# A minibinder for the ascorbate-specific PTS system EIIA component of Clostridium

Target sequence: MNFIRDLLNENNIILKAKAFNKEEAVRLAAEPLLKDGSITEEYVKDILEKINDLGPYMAIMPGVVIAHSRPGDYVLKDCISMLTLENPVEFGHEDNDPIEIIFVIGAKENTGHLDALQDLARVLINEDSVNKIKNAQNKEEIMELFM

Starting binder sequence: EEEEEEEEDEEDEEIIIEVMIIIIIMSIMLKGIEKSQNLKKAMILLKITKKLMKKYGNISDVVYSAFIKLFLKILKLIIKLEREKKKKKK

Here is the predicted structure of the unmutated complex.
């Protein structure tokens, strides 16, 4: 029912990762989904290409990026990951940089990831929730927030 | 045979153009909703955008990217308006 609650788990949450640039940050965020076979390397390349070609339009609010691309053959299972950055990273967004929280979303069909995007937005509306994610010391704090 | 394939390609291009025009109209509607700060209208526009993305979102990268940009802008507005509705002393 709730896409984030059903798909987000301890295996696809990464806390306090270190990255030097947006490409490394996105690749680190995508790594659990590559490992479990949910997405392919081509999906990660497509996301990065879209960021470069279209700008970081997926920087939805200060400090948060929702990295995704068009559903298709590059996504094998509906999936999500979440990564927090120990060091904020510039994605090139005029208002929302630097980025500290990255979600990666993969969907086989258009409807799946739209629900996930909407569910994320409803959580992130609460500035207290964003601060909790940024300061989370363990994955259980993240899981409780999306329950 | 070859003419049929060219006709299908032109029809697909026409659909892409028509959908892009719809997205532009919806972007104009969003600017109006931003000006009026009307949360209910923003929620309605999000619902319409989701329905159109379900039907047309996968016909090309250009259409998909445009829908996603619109969808995220609407979400951003909703987030802003809901935060403002939650006015409370800090």

None of these binders has been made or assayed; all structures and binding effects are predictions.

## Around the target's R70

The first design changes M to N at position 53 and D to H at position 61. Binder M53 rests against target L114, and D61 forms a salt bridge with target R70. After these substitutions, predicted affinity is far lower than for the parent, the best design so far. No reliable binding mode emerges, and either lost contact could be responsible.

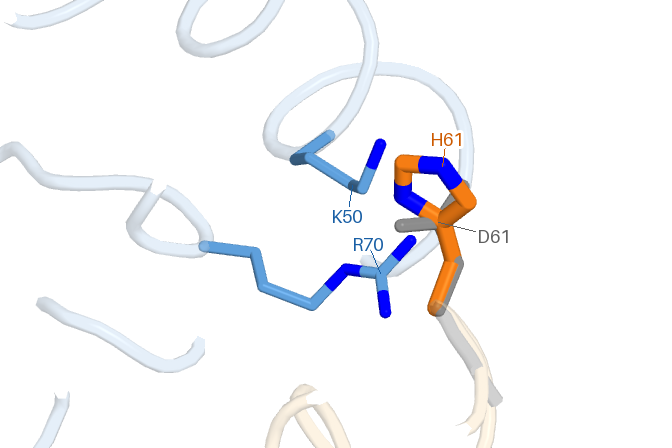
D to H at position 61, overlaid on the parent's pose near target K50 and R70, with the old side chain gray, the new one orange and target residues blue. Here and below, any dashes link polar atoms that lie close in one sampled model; only those that persist from model to model count as bonds in the text.

Next come S to A at position 60, a loop residue with a backbone hydrogen bond to target R70, and D to W at position 61. Compared with the parent, the pair is predicted to reduce affinity sharply. The binder's placement is uncertain; a bulky indole probably cannot stand in for the salt bridge.

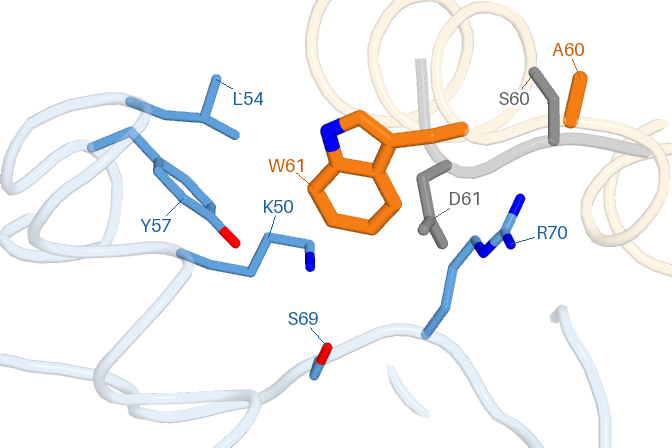
D to W at position 61 and S to A at position 60, with target K50, Y57 and R70.

Y to T at position 64 comes with E to R at position 82. Binder Y64 lies against target S69, R70, P71 and H113, hydrogen bonding to H113 and the S69 backbone, while E82 pairs with target R122 and touches I125. The predicted effect is much weaker binding. The pose is unresolved, but both ring removal and charge reversal are plausible costs.

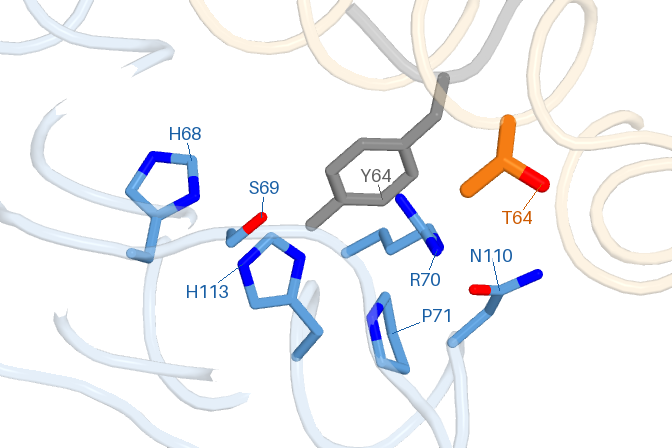
Y to T at position 64, with target S69, R70, P71 and H113.

## Along the binder's third helix and its neighbors

I to V at position 79 trims a side chain touching target A121 and I125. Against the parent, this variant wins on predicted affinity and becomes the new parent. V79 meets target R122 and I125, and binder K54 and K76 gain contacts with target L114 and I125, respectively, while F71 loses L114 and L75 loses A121. The smaller residue may let the helix settle differently.

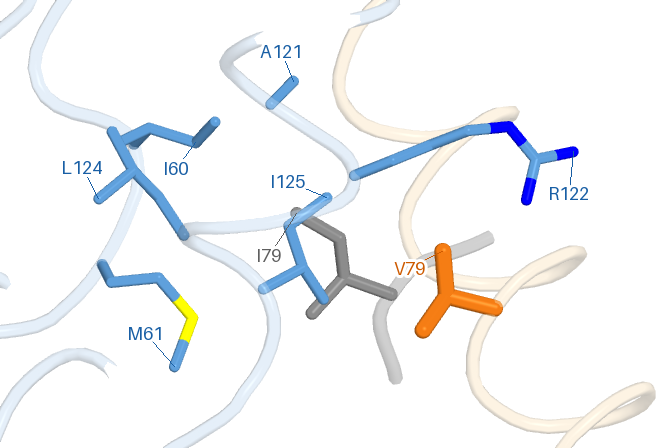
I to V at position 79, with target A121, R122 and I125.

The next design combines K to R at position 50, D to H at position 61 and Y to F at position 64. Binder K50 bonds to target D115 and Q118, D61 pairs with target K50 and R70, and Y64 now hydrogen bonds to target H68 and H113. Together, the substitutions greatly weaken predicted affinity. There is no dependable pose, though losing both the acid and the hydroxyl could leave target groups without partners.

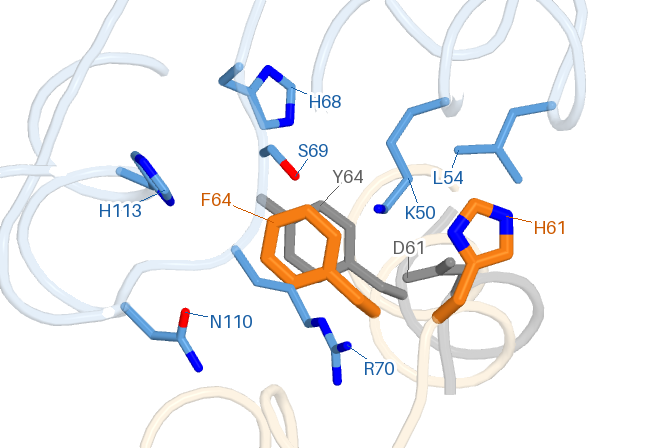
Y to F at position 64 and D to H at position 61, with target K50, H68, R70 and H113.

Y to F at position 64 now accompanies R to I at position 83, where the arginine only grazes target I125 and N126. For this pair, predicted binding is far lower. No convincing complex forms. Since R83 contributes little contact, I suspect the loss of the tyrosine's hydrogen bonds to the target histidines.

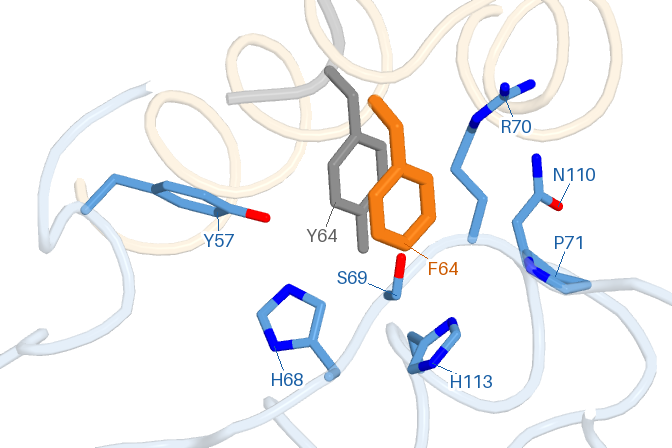
Y to F at position 64, with target Y57, H68 and H113.

D to T at position 9, which has no lasting target contact, joins L to V at position 72, which touches target I60. After these substitutions, predicted affinity is lower. V72 still reaches I60 and T9 stays unengaged, so the contacts do not explain the drop.

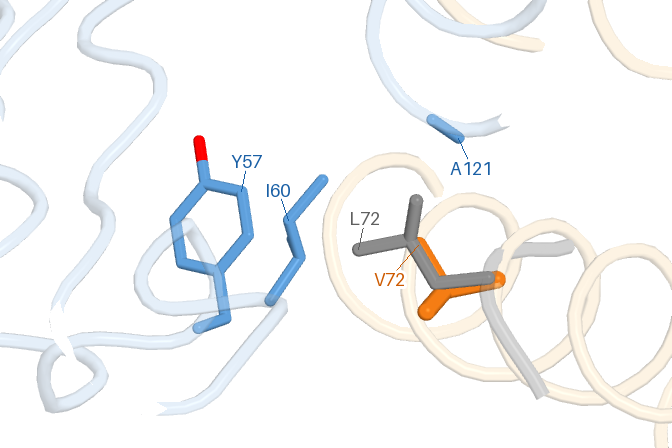
L to V at position 72, with target Y57, I60 and A121.

T to V at position 49 alters a second-helix residue that makes no consistent target contact. It is predicted to roughly preserve the parent's affinity and is not retained. V49 also stays clear of the target, which probably explains the indifference, although binder N58 gains contact with target R70.

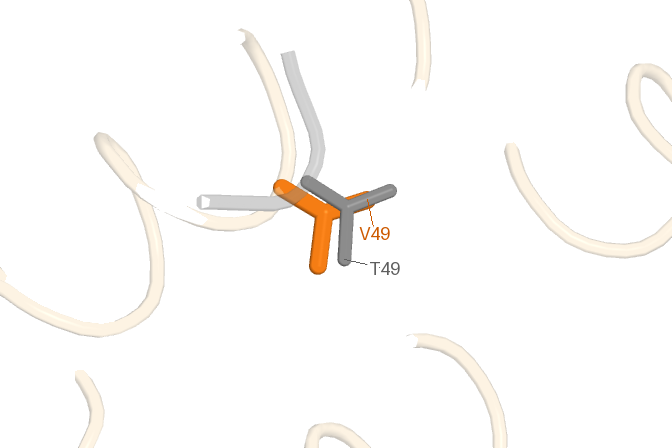
T to V at position 49, with no target residue near enough to show.

## The binder's loop and the flanking helices

L to F at position 46, S to R at position 60 and D to E at position 61 come together. Binder L46 and S60 brush target Q118 and R70, respectively, and D61 bridges target K50 and R70. The computed effect is far weaker binding. The pose is indeterminate; the new arginine might repel R70, or the longer acid might fit poorly.

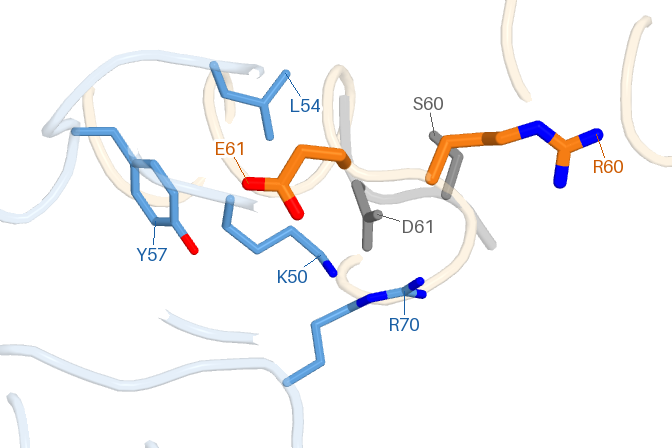
D to E at position 61 and S to R at position 60, overlaid on the parent's pose near target K50 and R70.

N to W at position 58, whose backbone hydrogen bonds to target R70, is paired with R to Y at the lightly engaged position 83. Against the parent, this variant loses heavily on predicted affinity. W58 keeps the backbone bond, Y83 finds no stable partner, and binder K54 leaves target L114. These small shifts hardly explain so large a loss.

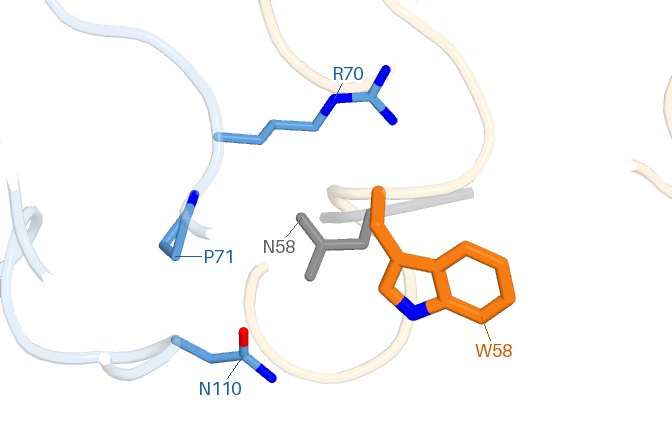
N to W at position 58, with target R70, P71 and N110.

D to F at position 61 replaces the acid between target K50 and R70, alongside R to M at position 83, near target I125. The combination severely weakens predicted affinity. No trustworthy pose results, perhaps because nothing replaces the lost negative charge.

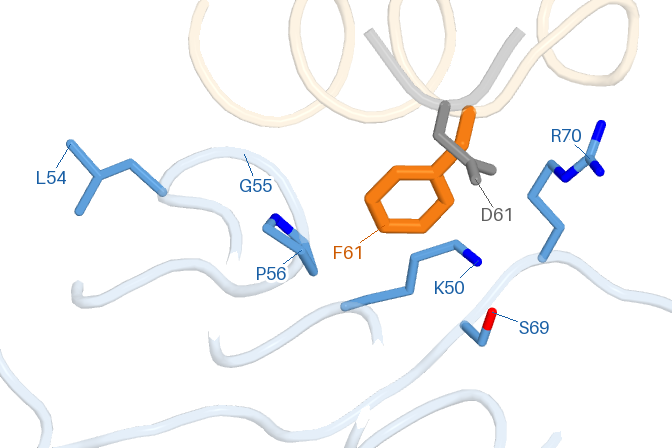
D to F at position 61, with target K50, L54 and R70.

D to R at position 61 reverses that same charge, while V to I at position 79 restores the original residue by target R122 and I125. For this design, predicted binding is much lower. Its placement is unclear, but an arginine facing two basic residues is probably unfavorable, and the reversion undoes an earlier gain.

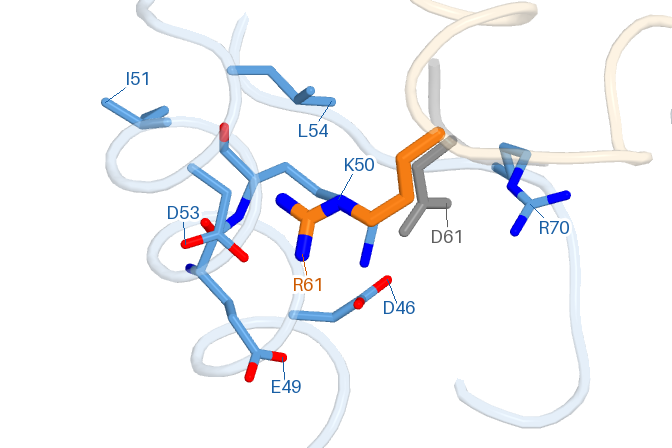
D to R at position 61, overlaid on the parent's pose near target K50, L54 and R70.

## The target's Y57, H68 and H113

I to L at position 68, which rests on target Y57, comes with I to R at position 78, which skims target R122. After these substitutions, predicted affinity is far lower. The complex is poorly defined; repulsion from R122 or altered shape beside Y57 could be responsible.

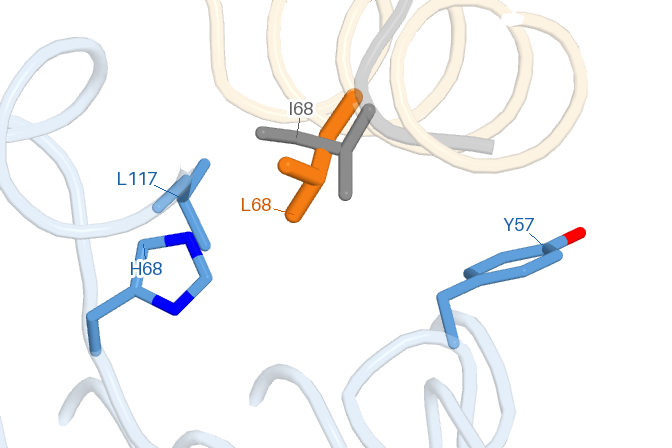
I to L at position 68, with target Y57, H68 and L117.

Y to F at position 64 returns with I to D at position 68. The tyrosine hydrogen bonds to target H68 and H113, and the isoleucine touches target Y57. Compared with the parent, the pair is predicted to enhance affinity, and both are carried forward. D68 hydrogen bonds to target Y57, H68 and H113, while F64 lies against target K50, S69, R70, P71 and H113. The aspartate seems to take over the hydroxyl's role, which could explain why phenylalanine fared badly without it.

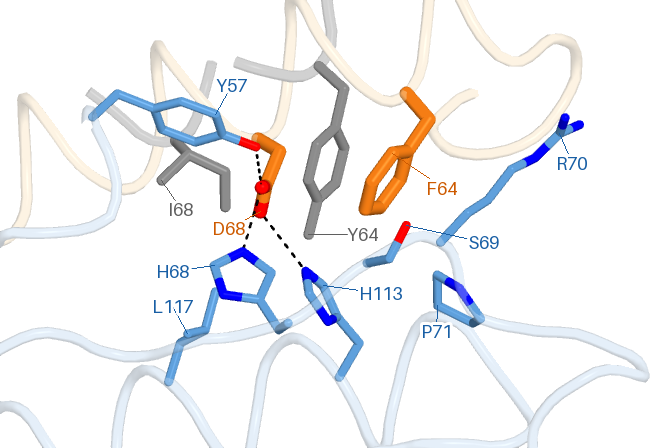
Y to F at position 64 and I to D at position 68, with target Y57, H68, R70 and H113.

## The target's N110 to Q118 and the adjoining R70 loop

K to R at position 50 joins K to L at position 54. Binder K50 engages target L114, D115 and Q118, while K54 only brushes target N110, T111 and L114. The predicted effect is stronger binding, and this design becomes the parent. R50 keeps the salt bridge to D115 and hydrogen bond to Q118, binder L54 settles against N110, T111 and L114, and binder N58 turns toward target N110. Better nonpolar packing is a plausible cause, though neither substitution is tested alone.

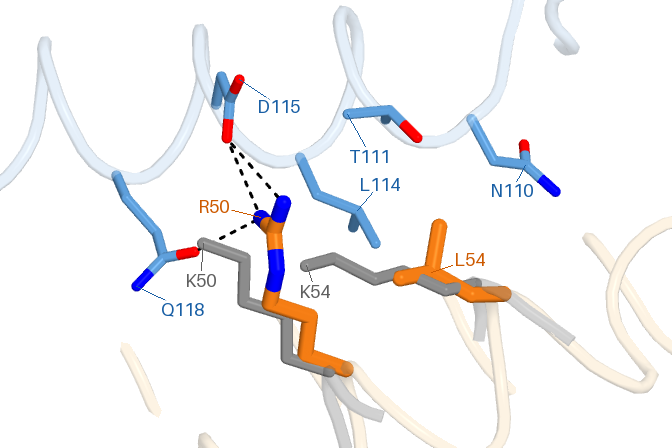
K to R at position 50 and K to L at position 54, with target N110, T111, L114, D115 and Q118.

F to N at position 64 removes the ring from target S69, R70, P71 and H113, and L to V at position 75 shortens a side chain touching target L117 and A121. Against the parent, this variant loses badly on predicted affinity. N64 hydrogen bonds to target K50 and touches R70, V75 meets target Q118, and binder D68 loses its bond to H113. Both smaller residues probably leave surface uncovered.

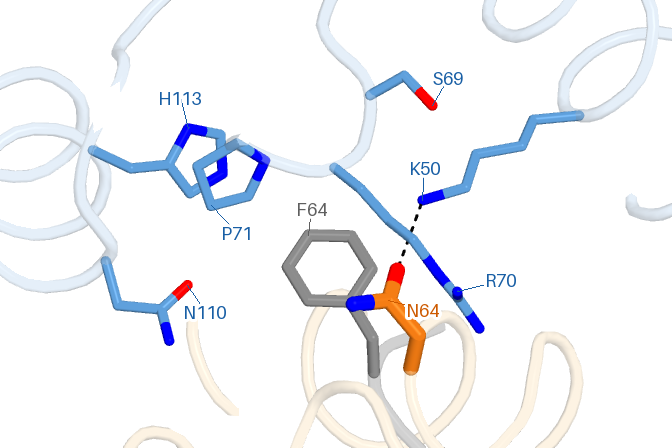
F to N at position 64, with target K50, R70, P71 and H113.

F to L at position 64 replaces the same ring on its own. This greatly weakens predicted affinity. L64 contacts only target N110, and binder L54 loses target N110 and L114. Hydrophobicity alone appears insufficient; the site seems to need a broad, flat ring.

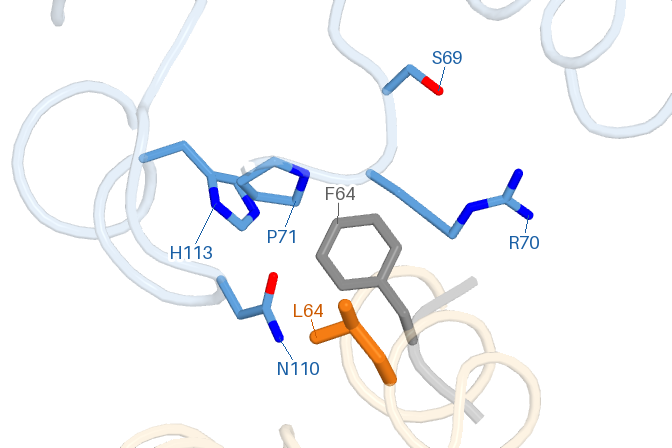
F to L at position 64, with target R70, P71, N110 and H113.

D to H at position 61, S to D at position 65 and K to N at position 89 come together. In this parent, D61 pairs with target K50 and R70, S65 hydrogen bonds to target K50, and K89 has no persistent contact. For this design, predicted binding is higher, and all three are kept. D65 forms both salt bridges and touches target L54, H61 leans on R70, and D68 also pairs with target K50; N89 remains unengaged. The acid has effectively moved one helical turn, which may be why histidine is now tolerated.

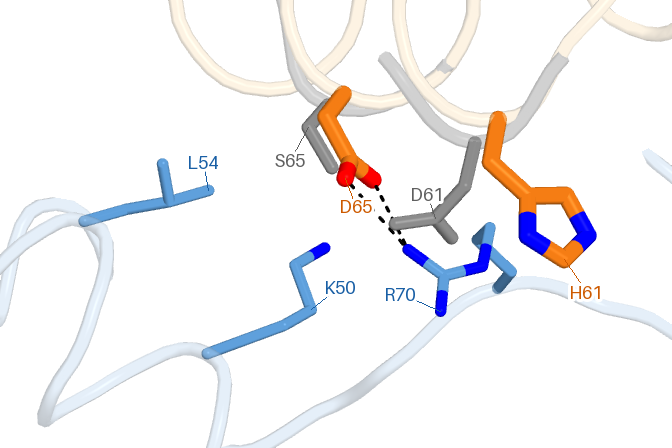
S to D at position 65 and D to H at position 61, with target K50, L54 and R70.

## What the target wants from a binder

That last design is the best overall, with a confidently modeled interface and far stronger predicted binding than the start.

Final binder sequence: EEEEEEEEDEEDEEIIIEVMIIIIIMSIMLKGIEKSQNLKKAMILLKITRKLMLKYGNISHVVFDAFDKLFLKILKLIVKLEREKKKKNK

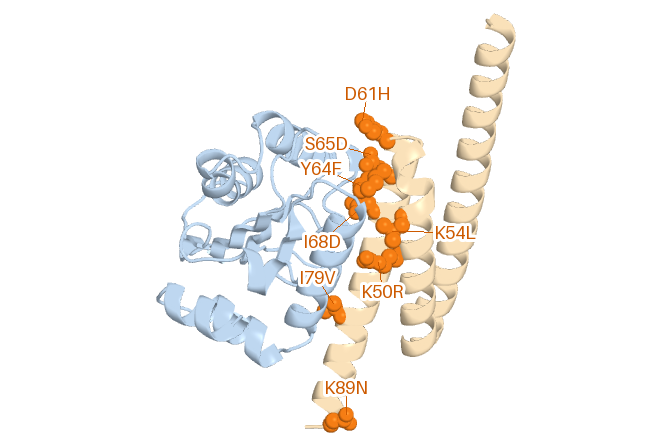
The final complex, with the target pale blue, the binder pale orange and side chains that differ from the start as orange spheres.

The predictions favor an aromatic ring at binder position 64, against target R70, P71 and H113, and a hydrogen-bonding partner for the target histidines, best supplied here by D68 alongside F64. They also favor an aspartate facing target K50 and R70, at position 65 or 61.

On the second helix, the favored design has a basic residue at position 50 for target D115 and Q118, with nonpolar M53 and L54 covering target L114. Binder F71, L72, L75 and V79 follow the target's hydrophobic surface across I60, L117, A121 and I125, with valine preferred to isoleucine at 79.

The predictions argue against a nonaromatic residue at 64, and against removing the tyrosine hydroxyl or the acid at 61 without a replacement nearby. Arginines introduced near target R70 or R122 also appear only in poorer designs, though always alongside other substitutions.